A Minibinder for a DUF4160 Domain-Containing Protein

The target is a DUF4160 domain-containing protein from Bacteria.

Target sequence: MTTKQLFRNKYRLEVREDDSPPMHAHLVGGSFDVLINLQTLACEGTFPRGLRDEVMAWVTANRNELIKEWKKWHQ

Starting minibinder, the first working design: QNQAASAADRERFAARLADILVRFLQRHPRIFRSNPAALRAFVRVYERYLARFARAQSVAGLRRLERQAVRIFRRLLRRAQREARRRRRRRHQ

The predicted pose of the binder on its target:
Amino acid sequence: MTTKQLFRNKYRLEVREDDSPPMHAHLVGGSFDVLINLQTLACEGTFPRGLRDEVMAWVTANRNELIKEWKKWHQ
Amino acid sequence: QNQAASAADRERFAARLADILVRFLQRHPRIFRSNPAALRAFVRVYERYLARFARAQSVAGLRRLERQAVRIFRRLLRRAQREARRRRRRRHQ
């Protein structure tokens, strides 16, 4: 997996090499694991309180780079 | 036409609106780099319309929702552009 960004020195935004389609990233830390669809920006899972807006703004701004990272590992 | 919306239709329109959102950001990088609140406002609108796409019953409904979202993006961009101009003028006074 490749960590692309760290939020609040605790939660990692990462792209995993062995995940299945559709293209997605994970926000992970503690008991949280939020799947973020890179094509639609739809989310599965619960964000840490107060972090959703910051994470989604960052993912949106970097969506093309994240898709490129996913494709690098999934052909 | 009034075709019923499939899950694939809803996903397609969500992906298309995400592409549109990213194009706004890419065409105005200075605006969004200097104004994180504007970027967050765009994302909140996108998320609202993602939820509305999930409930739409027809492809025509999806198209109408997409047009609405784009109209709001344009309004938010004009607001952010005005804010950027005001900030520039204050620095030069």

All structures and outcomes here are computed by a structure prediction model, and no experiment has checked them.

1. Q: On the binder's third helix, Glu47 forms a salt bridge with target Arg52 but also sits near the like-charged target Asp53. Leu50, on the same helix, packs against target Ala42. What happens with Glu47 to Gly and Leu50 to Ile together? A: Predicted binding is weaker, so the working design stays as it is. The model gives no confident placement for the variant, so its new contacts can't be read. Gly has no side chain to pair with Arg52, which may be part of the cause, but the two mutations are not separated.

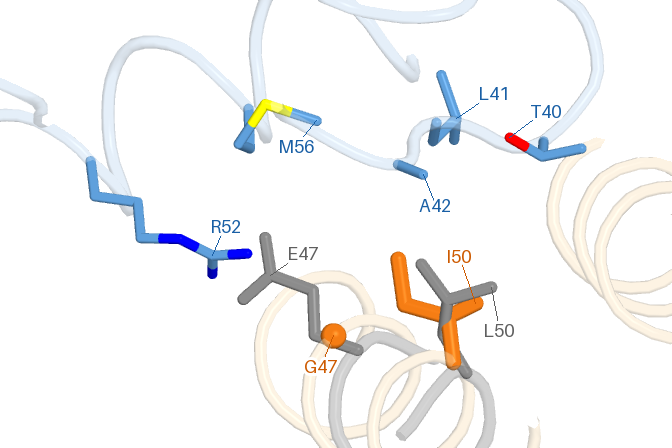
Close-up of Leu50 to Ile and Glu47 to Gly, with the old side chains in gray, the new ones in orange and target residues Thr40, Leu41, Ala42, Arg52 and Met56 in blue. Dashes in these pictures mark polar contacts in a single prediction; the text counts only contacts that most of the models share.

2. Q: Ala15, on the binder's first helix, rests on target Gln39, and Arg40, on the third helix, lies against target Asp53. How does a variant with Ala15 to Val and Arg40 to Tyr compare? A: It comes out ahead in the prediction, and both mutations enter the working design. Val15 still rests on Gln39, while Tyr40 reaches target Asp53, Glu54 and Ala57. The wider contact of the aromatic ring may help, but the result belongs to the pair.

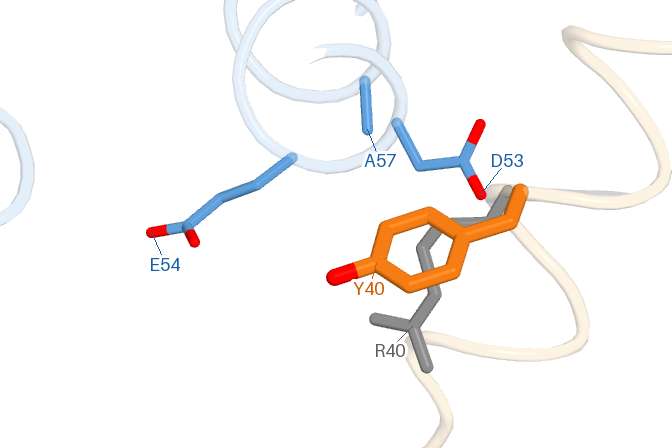
Close-up of Arg40 to Tyr, with target residues Asp53, Glu54 and Ala57.

3. Q: Tyr46, on the binder's third helix, uses its side chain to hydrogen-bond to the backbone of target Thr40, and it packs on target Thr40 and Leu41. What does the single mutation Tyr46 to His do? A: Predicted affinity increases by a large margin, and His46 joins the working design. His46 keeps the hydrogen bond and the contact with Leu41 but no longer packs on Thr40, which binder Ala18 now touches. A likely reason is that the smaller ring fits more easily here while staying polar enough to hold the hydrogen bond.

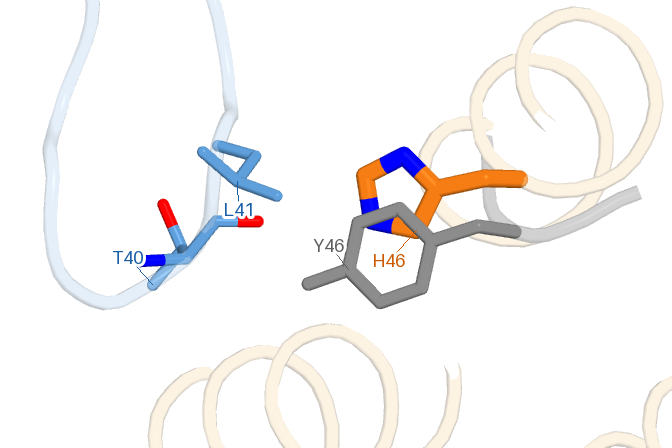
Close-up of Tyr46 to His, with target residues Thr40 and Leu41.

4. Q: Three binder residues change at once: Leu21 to Ile, Leu39 to Ile and Glu47 to Tyr. Leu21 packs on target Thr60, Leu39 on target Ala57, and Glu47 pairs with target Arg52. Does the variant hold up? A: No, the modelled interaction gets much weaker, and the working design is unchanged. With no confident placement, the new contacts are unknown. Tyr cannot form the salt bridge Glu47 makes with Arg52, a plausible cost, though any of the three mutations could contribute.

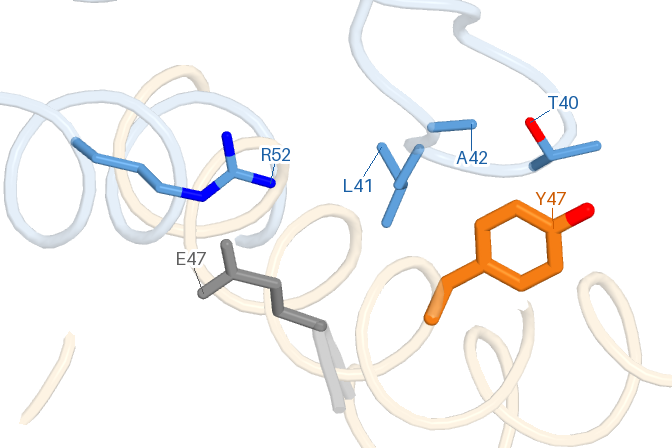
Close-up of Glu47 to Tyr, with the variant laid onto the earlier design's pose and target residues Thr40, Leu41, Ala42 and Arg52.

5. Q: Glu11, on the binder's first helix, makes only marginal contact with target Thr40, while Leu50 packs on target Ala42. What follows from Glu11 to Ser and Leu50 to Arg? A: Predicted binding is far weaker, and neither mutation is kept. Ser11 has no steady contact. Arg50 lies against target Leu41 and Ala42, but near target Arg52, and binder Glu47 loses its packing on that same Arg52. Repulsion between the two arginines is a reasonable suspect, though this variant does not isolate it.

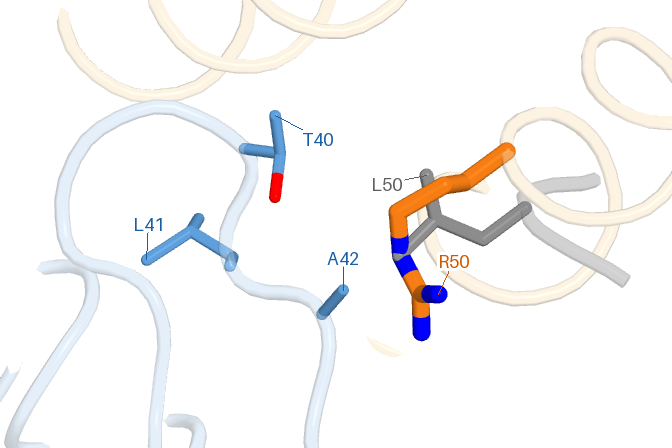
Close-up of Leu50 to Arg, with target residues Thr40, Leu41 and Ala42.

6. Q: Gly61 is on the binder's fourth helix, with no steady contact with the target. Does Gly61 to Glu matter? A: Hardly: predicted affinity stays about the same, and the working design keeps Gly61. Glu61 has no steady target contact either, which fits the flat result.

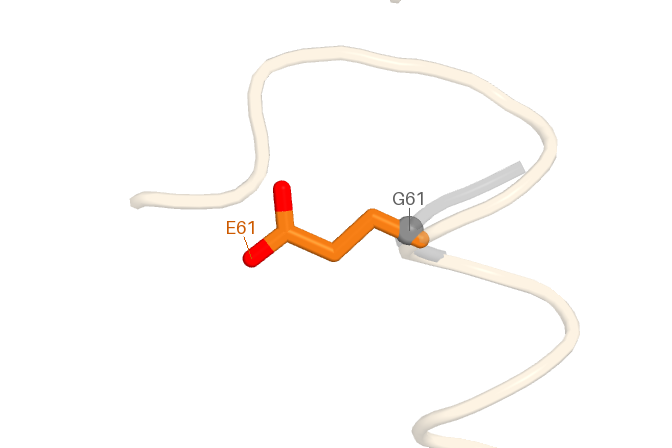
Close-up of Gly61 to Glu, where no target residue is close enough to be drawn.

7. Q: Val22, on the first helix, packs on target Arg63; on the third, Leu39 packs on target Ala57 and Leu50 on target Ala42. How does a variant with Val22 to Leu, Leu39 to Ile and Leu50 to Glu fare? A: It falls far behind in the prediction, and the working design stands. Leu22 now touches target Ala61 instead of Arg63, while Ile39 and Glu50 keep their predecessors' contacts. Placing a charged Glu against nonpolar Ala42 is probably unfavorable, but the three effects cannot be divided.

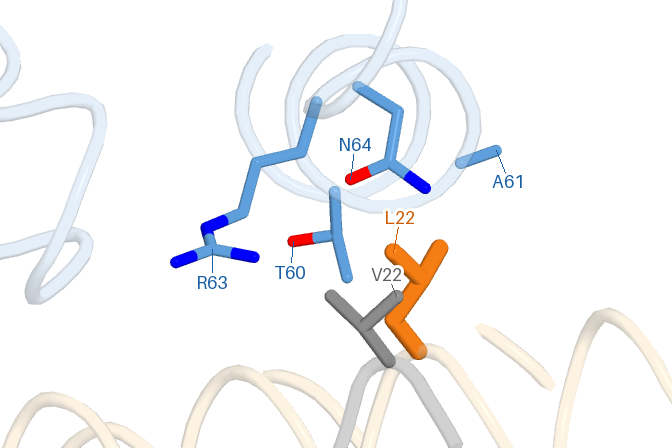
Close-up of Val22 to Leu, with target residues Thr60, Ala61, Arg63 and Asn64.

8. Q: Ala51 is on the binder's third helix but has no steady target contact. What does Ala51 to Glu change? A: Very little; the variant comes out level with the working design in the prediction, and Ala51 is kept. Glu51 gains no steady contact, so the added charge appears to have no partner on the target.

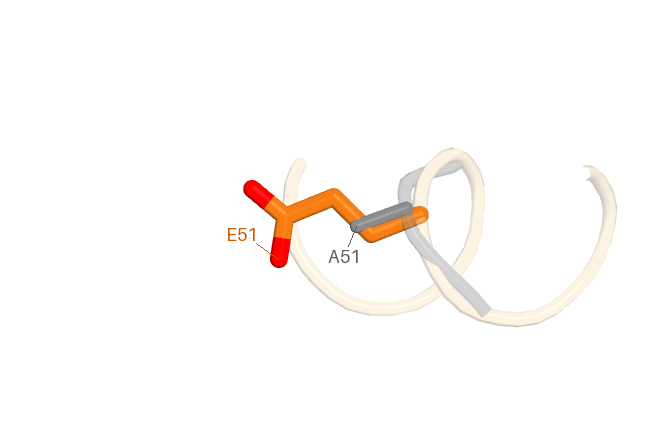
Close-up of Ala51 to Glu, where no target residue is close enough to be drawn.

9. Q: Glu47 packs on target Arg52 and forms a salt bridge with it, with target Asp53 nearby. Can a small polar residue replace it, in the single mutation Glu47 to Ser? A: Not according to the model: predicted affinity decreases sharply, and Glu47 stays. Ser47 still hydrogen-bonds to Arg52, but it carries no charge. The loss of the salt bridge is the likely reason.

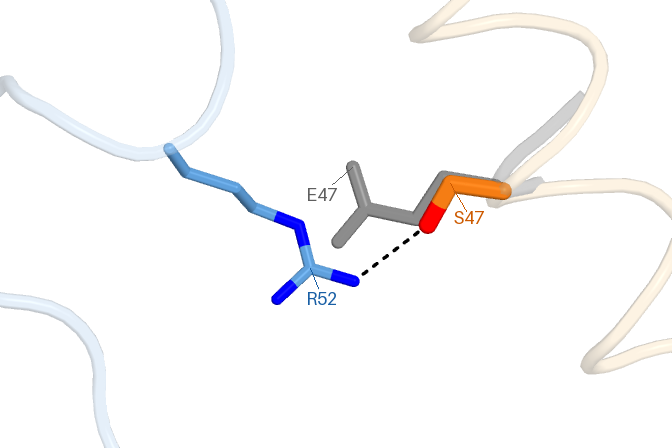
Close-up of Glu47 to Ser, with target residue Arg52.

10. Q: Leu25, on the binder's first helix, packs on target Thr60 and Ala61. Arg12, on the same helix, and Arg33, on the second, have no steady target contact. What do Arg12 to Gln, Leu25 to Val and Arg33 to Gln do together? A: Predicted binding is stronger, and all three mutations enter the working design. Val25 packs on Ala61 alone, and the two Gln residues touch nothing steadily. The contacts do not explain the gain, nor show which mutation brings it.

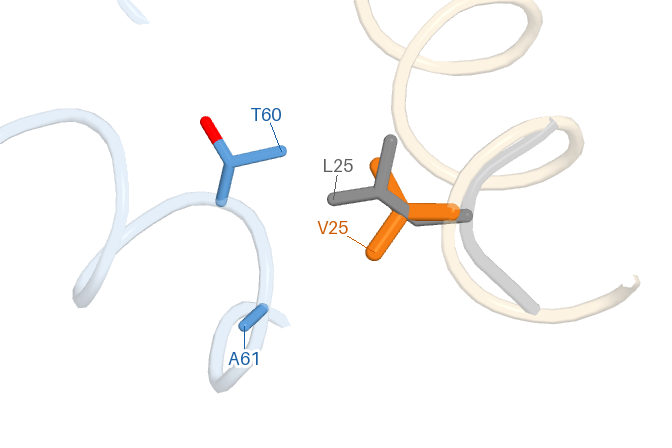
Close-up of Leu25 to Val, with target residues Thr60 and Ala61.

11. Q: Asp19, on the binder's first helix, forms a salt bridge with target Arg63, and Gln26, further along, makes slight contact with target Asn64. What is the effect of Asp19 to Lys with Gln26 to Ile? A: The modelled interaction becomes far weaker, and the working design is retained. The variant has no confident placement. Lys would set a positive charge against Arg63 where a negative one had paired with it, a probable cause, although Gln26 to Ile may also contribute.

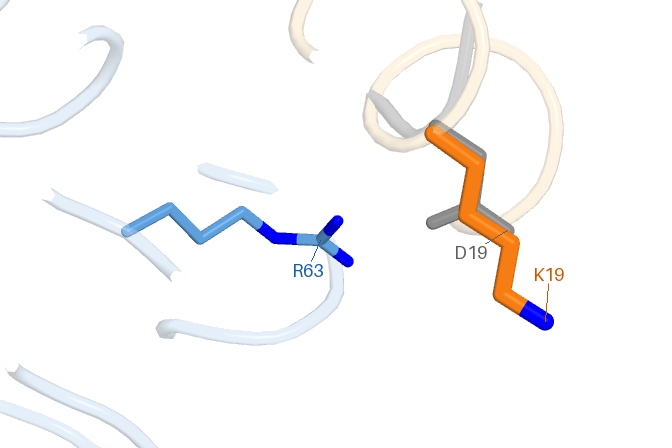
Close-up of Asp19 to Lys, with the variant laid onto the earlier design's pose and target residue Arg63.

12. Q: Glu11 makes slight contact with target Asn37 and Thr40, Leu21 packs on target Thr60, and Tyr40 lies on target Asp53, Glu54 and Ala57. How does the variant with Glu11 to Val, Leu21 to Met and Tyr40 to Thr compare? A: It is predicted to bind about as well, so the working design does not change. Met21 keeps its contact with target Thr60, Val11 has only slight contact with target Thr40, and the binder's own new Thr40 touches only target Asp53. Binder Val25 also loses its packing on target Ala61. The model seems to tolerate this smaller contact area, unless one mutation offsets another.

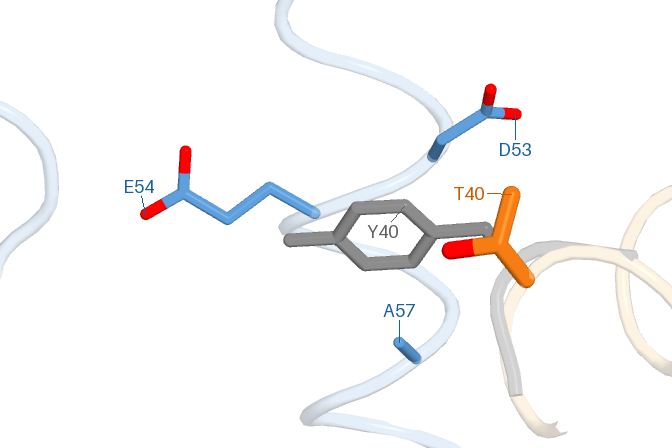
Close-up of Tyr40 to Thr, with target residues Asp53, Glu54 and Ala57.

13. Q: Does the hydroxyl of Tyr40, which packs on target Asp53, Glu54 and Ala57, matter? The mutation Tyr40 to Phe removes it. A: Predicted affinity is essentially unchanged, and Tyr40 remains. Phe40 touches the same three residues, suggesting that the hydroxyl adds little here.

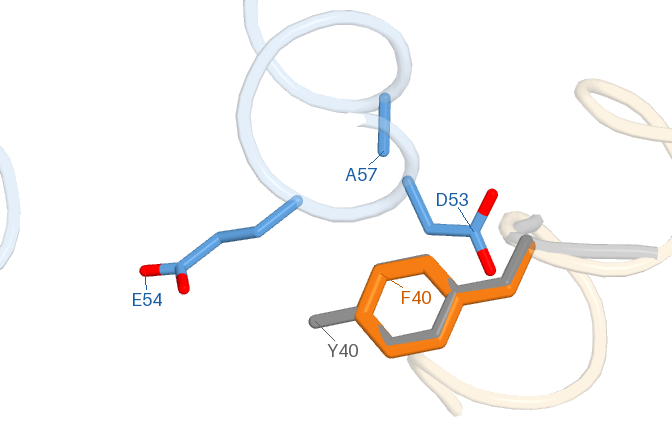
Close-up of Tyr40 to Phe, with target residues Asp53, Glu54 and Ala57.

14. Q: Ala18, on the binder's first helix, packs on target Thr40 and Leu41. Would a longer nonpolar side chain, from Ala18 to Met, make better use of the spot? A: The prediction says no: the variant falls far behind, and Ala18 stays. Met18 touches more of the target, namely Gln39, Thr40, Leu41 and Arg63. Its bulk is probably too much for a close-packed place, so more contact does not mean stronger predicted binding.

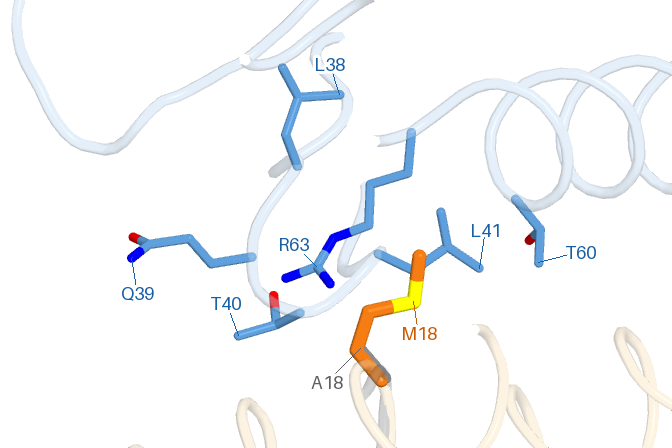
Close-up of Ala18 to Met, with target residues Leu38, Gln39, Thr40, Leu41, Thr60 and Arg63.

15. Q: Leu21 packs on target Thr60, Leu39 on target Ala57, and His46 hydrogen-bonds to the backbone of target Thr40 while packing on target Leu41. What happens with Leu21 to Met, Leu39 to His and His46 to Arg? A: Predicted binding is much weaker, and the working design holds. Met21 keeps its contact with Thr60. The side chains of His39 and Arg46 hydrogen-bond to the target backbone, at Ala57 and at Thr40 and Leu41 respectively. These added bonds do not rescue the variant; the larger, charged Arg46 and the more polar His39 may each suit their places poorly.

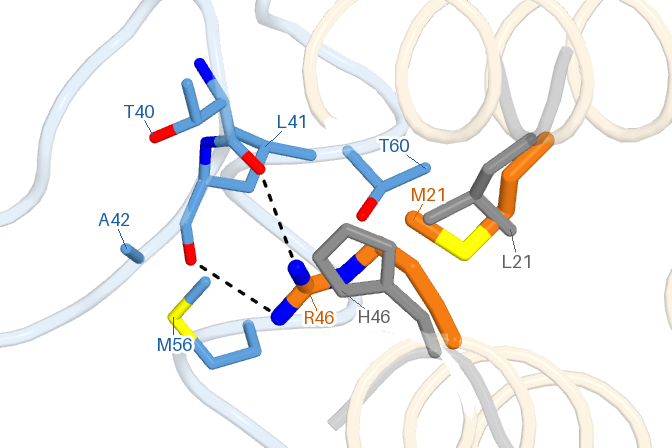
Close-up of His46 to Arg and Leu21 to Met, with target residues Thr40, Leu41, Ala42, Met56 and Thr60.

16. Q: Val15 packs on target Gln39. What does the reverse mutation, Val15 to Ala, do in the present working design? A: The two come out about even in the prediction, and Val15 is kept. Ala15 has only slight contact with target Gln39 and Thr40, so the extra bulk of Val seems to matter little.

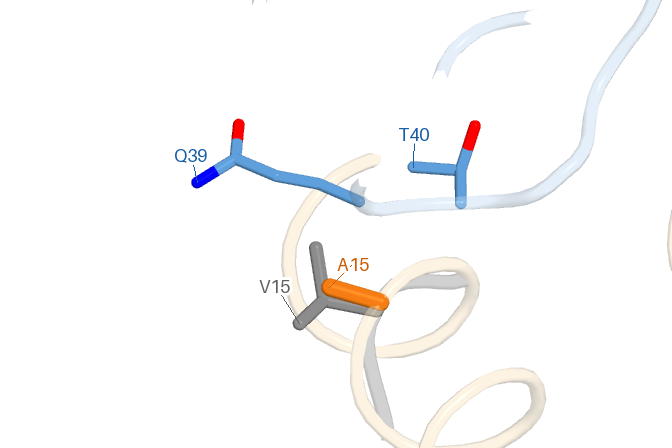
Close-up of Val15 to Ala, with target residues Gln39 and Thr40.

17. Q: Leu50 packs on target Ala42. Can an aromatic side chain take over, through Leu50 to Tyr? A: It can, with no clear change in predicted affinity, and the working design keeps Leu50. Tyr50 also packs on Ala42, which suggests that a large, uncharged side chain is acceptable here.

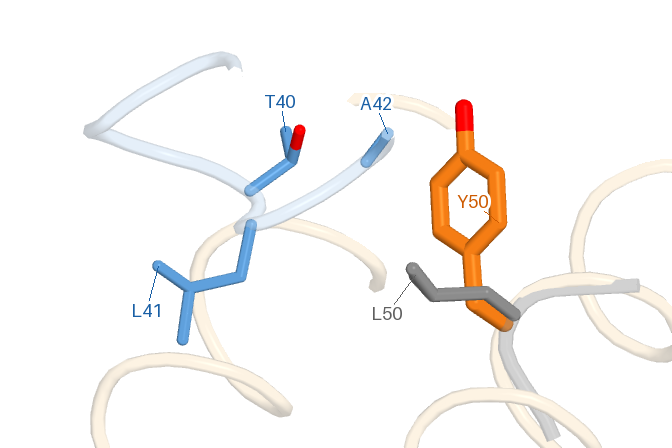
Close-up of Leu50 to Tyr, with target residues Thr40, Leu41 and Ala42.

18. Q: Asp19 forms a salt bridge with target Arg63, Val22 packs on that same Arg63, and Glu47 forms a salt bridge with target Arg52. What does the combination Asp19 to Met, Val22 to Ser and Glu47 to Leu do? A: Predicted affinity decreases greatly, and none of the three is adopted. Met19 and Ser22 have only slight contact with Arg63, and Leu47 still packs on Arg52. Two salt bridges vanish together, a likely reason, though the separate shares are unknown.

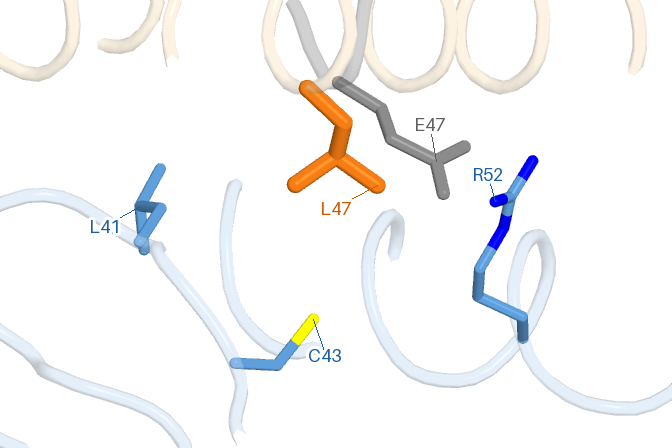
Close-up of Glu47 to Leu, with target residues Leu41, Cys43 and Arg52.

19. Q: Glu11 makes slight contact with target Asn37 and Thr40. Does Glu11 to Asn, which removes its charge, alter the picture? A: Not noticeably: the modelled interaction is about as strong, and Glu11 stays. Asn11 has slight contact with Thr40 alone, in keeping with a position at the margin of the interface.

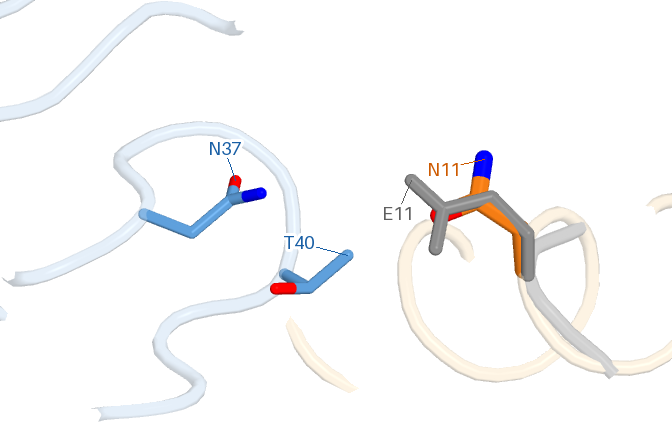
Close-up of Glu11 to Asn, with target residues Asn37 and Thr40.

The overall best is the working design formed in the tenth variant, carrying Arg12 to Gln, Ala15 to Val, Leu25 to Val, Arg33 to Gln, Arg40 to Tyr and Tyr46 to His. Its predicted binding is far stronger than the starting design's.

Final design: QNQAASAADREQFAVRLADILVRFVQRHPRIFQSNPAALYAFVRVHERYLARFARAQSVAGLRRLERQAVRIFRRLLRRAQREARRRRRRRHQ

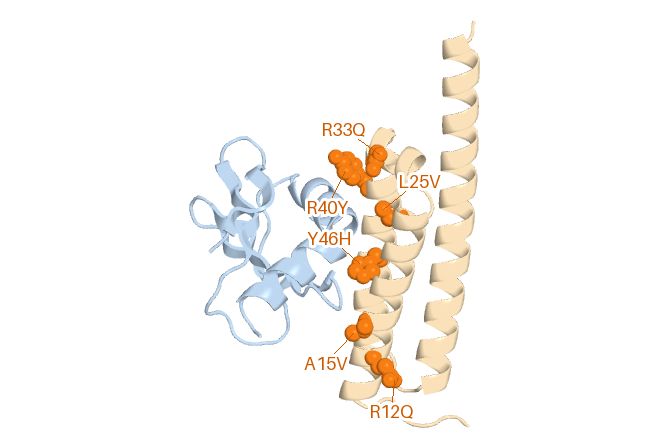
The whole final complex, with the target in pale blue, the binder in pale orange and the side chains that differ from the start as orange spheres.

What does this target want from a binder? The predictions favor an interface carried by the binder's first and third helices, with acidic side chains opposite the target's arginines. Glu47 opposite Arg52 has the clearest support, since even Ser alone costs much in the model. Asp19 opposite Arg63 looks similar, but its replacements were only tried alongside other mutations.

Near target Thr40 and Leu41, the predictions favor a small residue at 18 and His at 46, while Met18 is strongly disfavored. Position 50, against Ala42, accepts Leu or Tyr; variants with Arg or Glu there do badly in the prediction, though always in company. At 40, Tyr and Phe come out alike, and Thr appears tolerated. Leu39 is best left alone, as variants changing it all fare far worse, again never singly. Positions 11, 15, 51 and 61 appear to have little influence.

The advice the predictions favor, then, is to keep the acidic partners, avoid bulk at 18 and charge at 50, and not to take a larger contact area as a sign of stronger predicted binding.